# A nanobody against the Microcystis HicB antitoxin

A phenylalanine on a β-strand marked this site, with an acidic turn and a helix making up much of the surface around it. The target was a HicB family antitoxin from a type II toxin-antitoxin system of Microcystis.

Target sequence: MNPTTDDFNGFSINIFQDEERDWIAYLVEMPSVSAFADSPQTALNQLILAWEGVKESYRQHGEEIPHLAMTKN

Starting nanobody, the first lead: EVQLVESGGGVVQPGGSLRLSCAASGFTFKNIQLYWYRQAAGIERELIASIQVNGKADYVDSVKGRFTISRDNSENTMYLQMNSLRAEDTGLYYCATVAILGNQPRSVWGQGTLVTVSS

This is the structural model for those sequences.
Amino acid sequence: MNPTTDDFNGFSINIFQDEERDWIAYLVEMPSVSAFADSPQTALNQLILAWEGVKESYRQHGEEIPHLAMTKN
Amino acid sequence: EVQLVESGGGVVQPGGSLRLSCAASGFTFKNIQLYWYRQAAGIERELIASIQVNGKADYVDSVKGRFTISRDNSENTMYLQMNSLRAEDTGLYYCATVAILGNQPRSVWGQGTLVTVSS
Repeated sequence: MNPTTDDFNGFSINIFQDEERDWIAYLVEMPSVSAFADSPQTALNQLILAWEGVKESYRQHGEEIPHLAMTKN
Repeated sequence: EVQLVESGGGVVQPGGSLRLSCAASGFTFKNIQLYWYRQAAGIERELIASIQVNGKADYVDSVKGRFTISRDNSENTMYLQMNSLRAEDTGLYYCATVAILGNQPRSVWGQGTLVTVSS
């Protein structure tokens, strides 16, 4: 599994197994964007879906999609 | 207290319909992805549907076209409309999500509602 921050506008991904043995995937700097599953790959796939939904929600409300400010020109 | 409570399960004949509800307390569904799982006896729990913040749904092939997931954030409730039910849909149906508790994301599961499809 090779999650990249390019897919998530610079936000960091963490994936871990919680105390109920579910795999949690989430954006570290924006953890309300999160997902879970019974495997780490499925959790990551669900996180991708969650992020797409969040981006579309921001677009529908006319708001700028969040990104982690990582560079200055 | 953070809690999910499913309701709406019951006994139906093949071809019948049921509508399941999942109510949250202690937190709000706003801005989080929601899930329905099911578990038949002797089988691992399986994800059957998910719904994004924007209302876009995703389904496993075995329920696509028959089940519809929806959400009502103002009622803090998620639904699963199940049509054209089959014997293999029998099982315990769970709603689930991730909530932020004590600065950490954690899975939250309901106790399940039983759906029995039999003639």

All structures and binding outcomes were computed, and none was measured at the bench. Numbering runs sequentially along each chain rather than by an antibody scheme, and every change was to the nanobody.

## Phenylalanine in place of Gln52, lysine in place of Asn54

Both CDR2 residues faced the target helix, Gln52 hydrogen-bonding to its backbone at Leu49 and Gly53, and Asn54 resting on its Gly53 and Glu56. The pair appeared detrimental to predicted binding. No reliable pose emerged, perhaps because phenylalanine added bulk and gave up the hydrogen bonds.

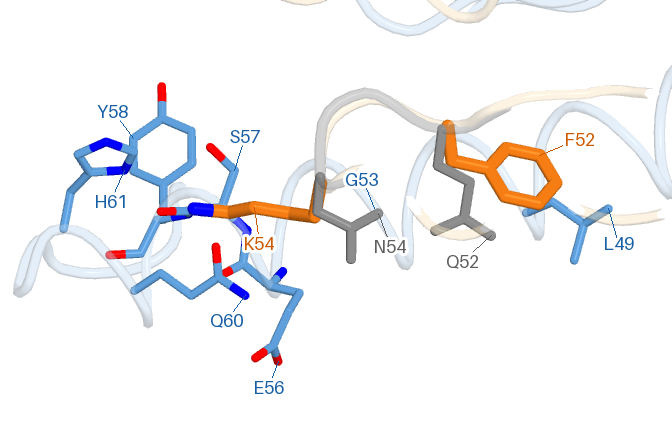
Phe52 and Lys54 overlaid on the earlier pose near target Leu49, Gly53 and Glu56, with old side chains gray, new ones orange and target residues blue. Here and below, any dashes link polar atoms that lie close in one sampled model; the description keeps to bonds found in a majority of the models.

## Isoleucine in place of Phe29, leucine in place of Ile100

Phe29 made no lasting contact, while Ile100 lay against target Pro31. The predicted outcome against the current lead was a wash, and neither change was kept. Leu100 reached target Ser32 as well as Pro31, apparently an even trade between similar side chains.

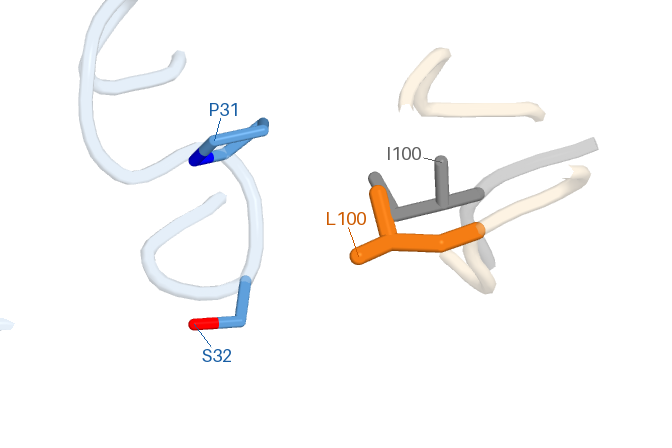
Leucine in place of Ile100, beside target Pro31 and Ser32.

## Isoleucine in place of Pro105, tyrosine in place of Ser107

In CDR3, Pro105 sat on target Phe16, Ile24 and Tyr26, and Ser107 hydrogen-bonded to target Asp18 and Asp22. In this mutant, interaction was predicted to be disfavoured. Its placement was uncertain; losing proline may have loosened the loop, or tyrosine may have crowded the acidic turn.

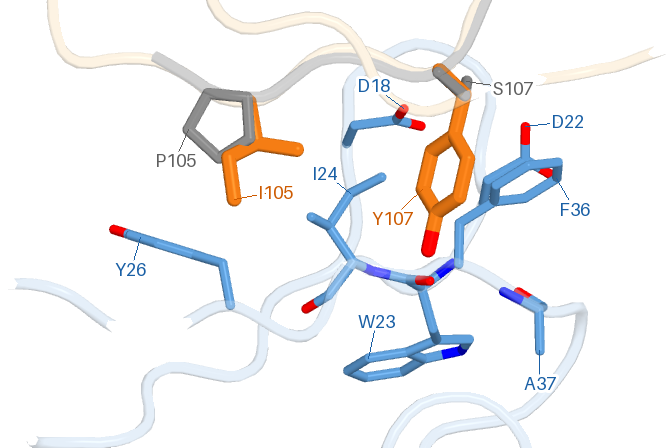
Ile105 and Tyr107 overlaid on the earlier pose near target Asp18, Asp22, Ile24 and Tyr26.

## Histidine in place of Ile32, lysine in place of Ser107

Ile32 in CDR1 only grazed target Ser32, while Ser107 bonded to the two target aspartates. The changes appeared beneficial to modelled binding, and this mutant became the current lead. Lys107 formed salt bridges with target Asp18, Glu20 and Asp22 and lay against Phe36, although nanobody Trp109 let go of Asp22. His32 added no contact, so charge complementarity seemed the likelier explanation.

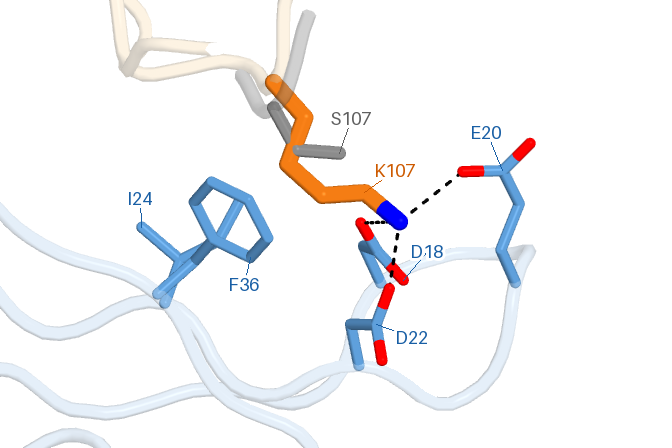
Lysine in place of Ser107, among target Asp18, Glu20, Asp22 and Phe36.

## Asparagine in place of Gln33, tryptophan in place of Ala96

Gln33 in CDR1 hydrogen-bonded to the target's Gln46 and Ala50 backbone, and Ala96 in CDR3 touched target Phe36. Against the current lead, the computed outcome was a large loss. No convincing complex formed, plausibly because tryptophan could not fit where a methyl group had met the ring, though shortening residue 33 may also have mattered.

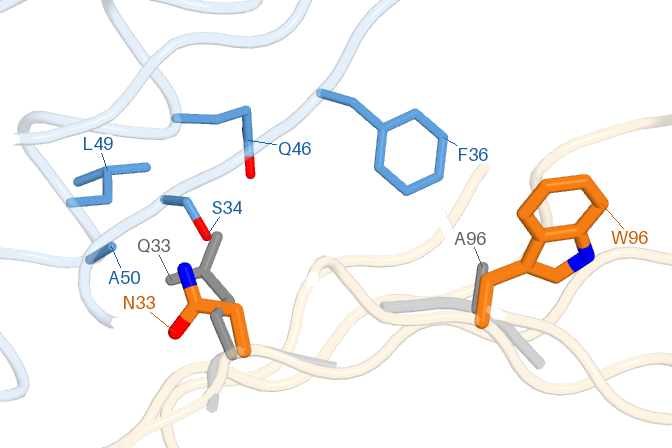
The changes to Asn33 and Trp96, with target Phe36, Gln46 and Ala50.

## Aspartate in place of Gln52, glutamate in place of Val53

Gln52 bonded to the backbone of target Leu49, and Val53 covered target Gly53 and Val54. With these changes, interaction was expected to be strongly disfavoured. The pose was unresolved, but two new carboxylates could well have been repelled by a helix already bearing acidic residues.

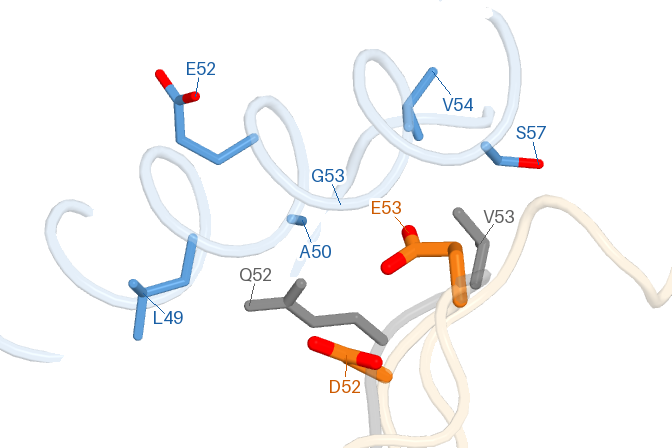
The changes to Asp52 and Glu53, facing target Leu49, Glu52, Gly53 and Val54.

## Glycine in place of Ser50, leucine in place of Ile100

Ser50 in CDR2 brushed target Gln46, and Ile100 met target Pro31. The pair appeared inconsequential for predicted binding and was not retained. Gly50 made no stable contact and Leu100 stayed on target Pro31, suggesting that the serine hydroxyl had contributed little.

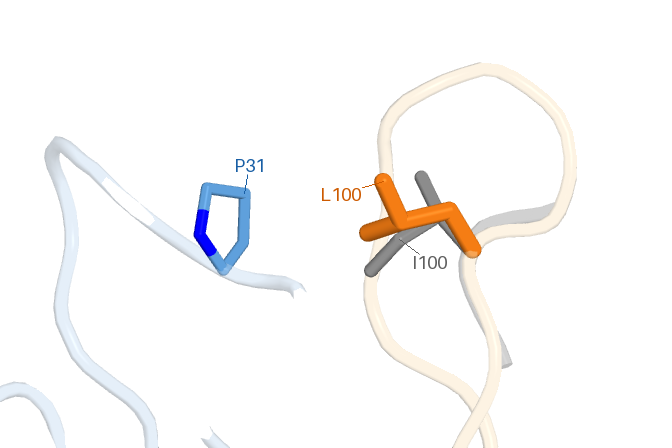
Leucine in place of Ile100, next to target Pro31.

## Tyrosine in place of Asn31, threonine in place of Gln33

Asn31 in CDR1 skimmed target Ser32, while Gln33 bonded to target Gln46 and Ala50. The predicted outcome was a gain over the current lead, and both changes were carried forward. Neither new side chain made more than glancing contact. Nanobody His32 settled onto target Ser32, but nanobody Gln52 lost its hydrogen bond, so the contacts did not readily explain the gain.

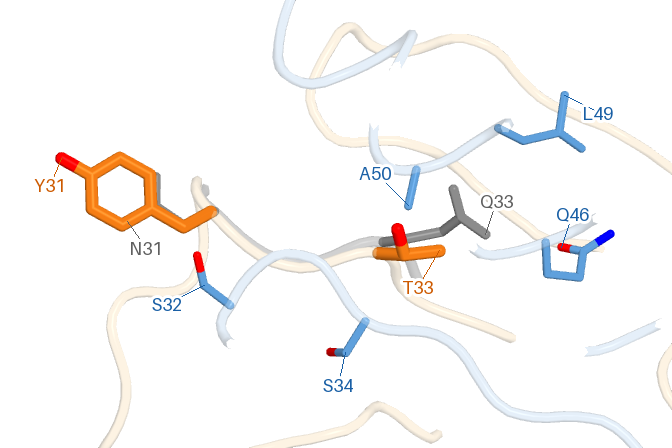
The changes to Tyr31 and Thr33, near target Ser32, Ser34, Gln46 and Ala50.

## Serine in place of Asn54, asparagine in place of Lys107

Asn54 rested on target Gly53 and Glu56, and Lys107 paired with the acidic turn. In this mutant, modelled interaction was heavily disfavoured. There was no dependable pose; removing the positive charge was the probable cause, though the serine was not tested alone.

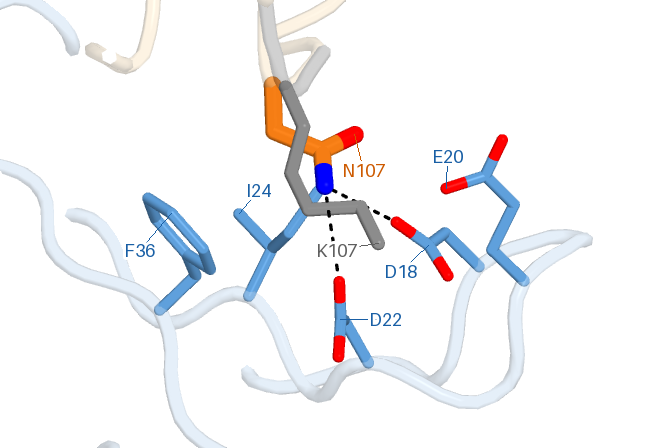
Asparagine in place of Lys107, with target Asp18, Glu20 and Asp22.

## Arginine in place of Gln52, leucine in place of Ile100

Gln52 now leaned on target Leu49, and Ile100 on target Pro31. The changes appeared highly detrimental to predicted binding. Both contacts survived, but nanobody Pro105 slipped off target Phe16 and Ile24. Since Leu100 had been tolerated before, suspicion fell on the long, charged arginine beside a hydrophobic leucine.

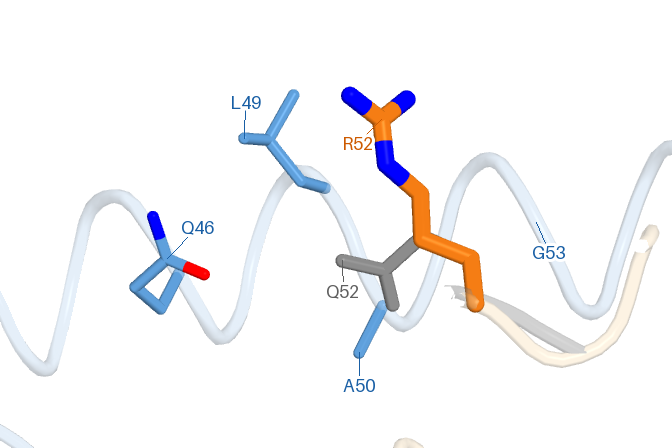
Arginine in place of Gln52, near target Leu49, Ala50 and Gly53.

## Phenylalanine in place of Tyr35, tyrosine in place of Asn54

Tyr35 in CDR1 lay against target Phe36, and Asn54 against target Gly53 and Glu56. Relative to the current lead, the computed result was a large loss. The new rings kept those contacts, and Phe35 also met target Ala35, leaving the loss unexplained. Either the missing hydroxyl or the bulk at 54 could have been responsible.

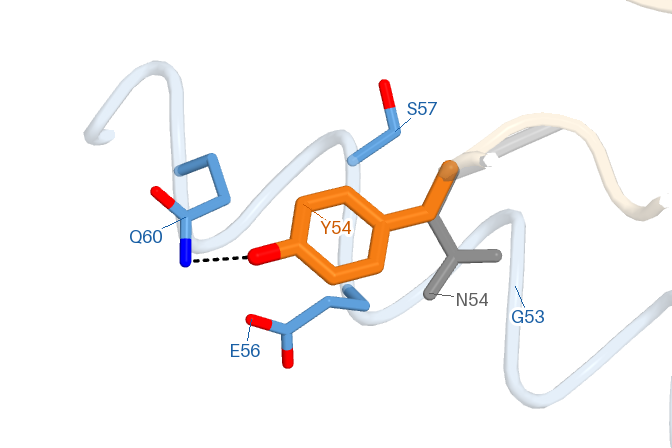
Tyrosine in place of Asn54, beside target Gly53, Glu56 and Ser57.

## Leucine in place of His32, threonine in place of Tyr35

His32 contacted target Ser32, and Tyr35 target Phe36. Here interaction was predicted to be strongly disfavoured. Neither replacement held a steady contact, and threonine was probably too short to reach the target's ring.

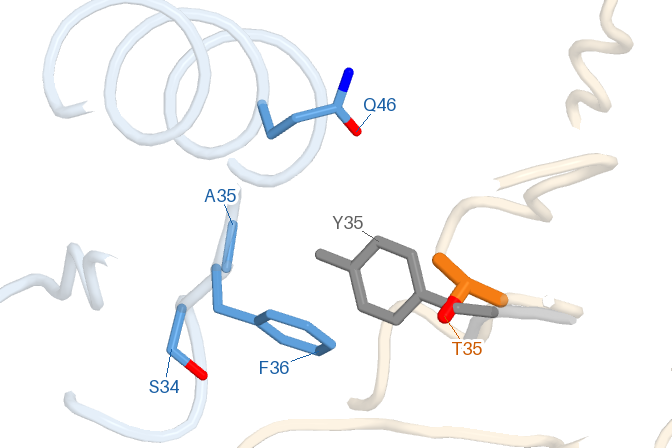
Threonine in place of Tyr35, with target Ala35, Phe36 and Gln46.

## Glutamate in place of Tyr31, leucine in place of Ile100

Tyr31 scarcely reached target Ser32, while Ile100 sat on target Pro31. The pair appeared beneficial to computed binding, and this mutant became the current lead. Both positions kept the same contacts; elsewhere, nanobody Asn54 gained target Ser57 and nanobody Pro105 lost target Phe16 and Ile24. Leucine's earlier showings pointed toward position 31, but the contacts offered no clear mechanism.

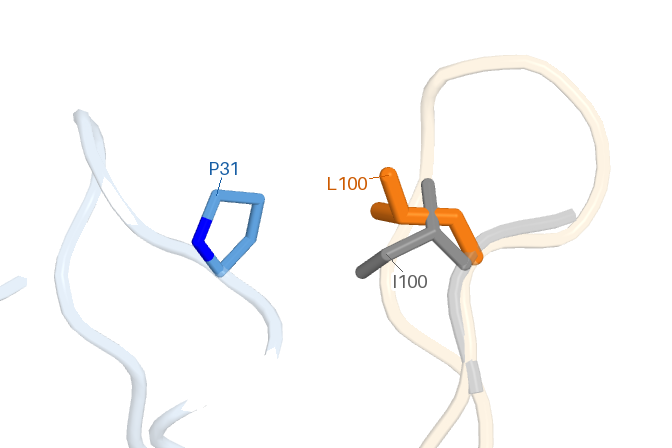
Leucine in place of Ile100, against target Pro31.

## Aspartate in place of Glu31, tryptophan in place of Val53

Glu31 grazed target Ser32, and Val53 met target Val54. The predicted outcome against the current lead was a heavy loss. Trp53 spread over target Gly53, Val54 and Ser57, but nanobody Asn54 lost target Glu56 and Ser57, and nanobody His32 left target Ser32. The indole may have won its contacts by displacing others.

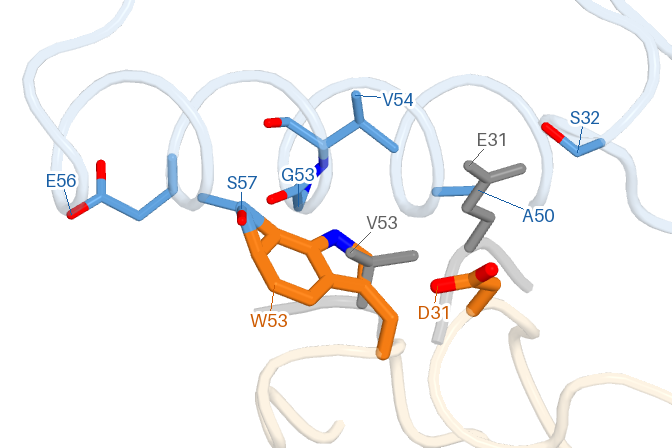
The changes to Asp31 and Trp53, with target Ser32, Gly53, Val54 and Ser57.

## Glutamine in place of Glu31, phenylalanine in place of Thr33

Glu31 lightly touched target Ser32, as Thr33 did target Ser34 and Ala50. In this mutant, interaction was expected to be sharply disfavoured. Yet Gln31 hydrogen-bonded to target Ser32, and Phe33 covered target Gln46, Leu49 and Ala50. These contacts did not account for the loss, though the ring may have been too bulky against the helix.

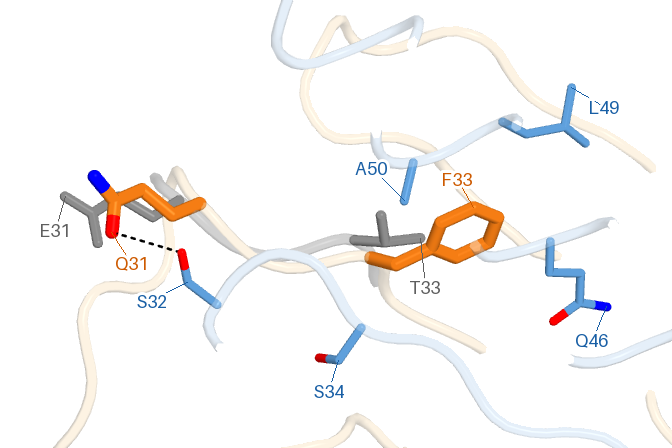
The changes to Gln31 and Phe33, with target Ser32, Gln46, Leu49 and Ala50.

## Tyrosine in place of Glu31, asparagine in place of Gln52

Glu31 lay just within reach of target Ser32, and Gln52 rested on target Leu49. The changes appeared very detrimental to modelled binding. Tyr31 found target Val54, while the shorter Asn52 hardly reached target Leu49. Looser packing there and the loss of glutamate may both have counted.

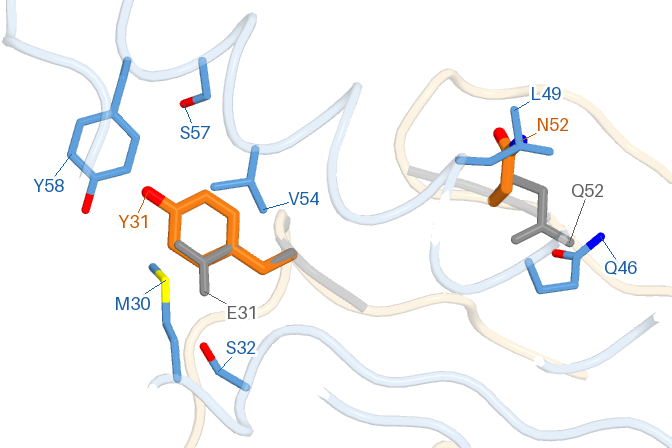
The changes to Tyr31 and Asn52 near target Ser32, Leu49 and Val54, with the old nanobody overlaid on the new pose.

## What the predictions favoured

The best design carried Glu31, His32, Thr33, Leu100 and Lys107. Its interface was confidently modelled, and its predicted binding was far better than the starting nanobody's.

Final sequence: EVQLVESGGGVVQPGGSLRLSCAASGFTFKEHTLYWYRQAAGIERELIASIQVNGKADYVDSVKGRFTISRDNSENTMYLQMNSLRAEDTGLYYCATVALLGNQPRKVWGQGTLVTVSS

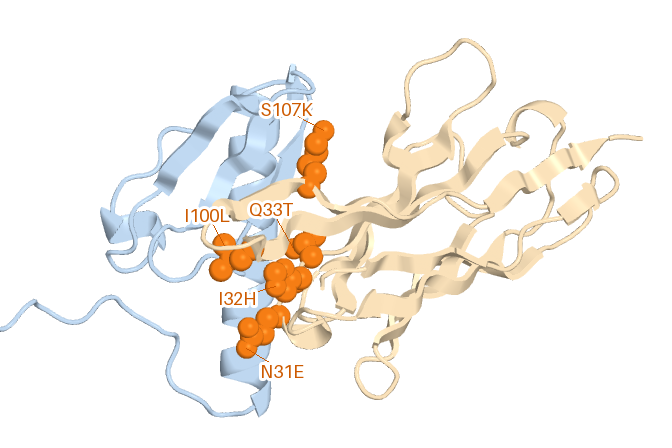
The final complex, with the target pale blue, the nanobody pale orange and side chains differing from the start as orange spheres.

Because changes came in pairs, single-residue preferences remained inferences. The predictions favoured positive charge at the acidic turn, with nanobody Lys107 meeting target Asp18, Glu20 and Asp22, and nanobody Arg106 meeting target Glu19. Around target Phe36, the best design kept the aromatic Tyr35, Tyr37 and Trp109 with the small Ala96 and Val98. Either leucine or isoleucine at 100 suited target Pro31, and Pro105 covered target Tyr26.

Along the target helix, the predictions preferred the nanobody's modest, uncharged Thr33, Gln52, Val53 and Asn54, while its Glu31 and His32 sat beside target Ser32. They argued against aromatic or charged replacements at 52 to 54, large rings at 33 or 96, shortening Gln52, replacing Tyr35 and neutralising Lys107. Extra contacts alone did not reliably bring better predicted binding.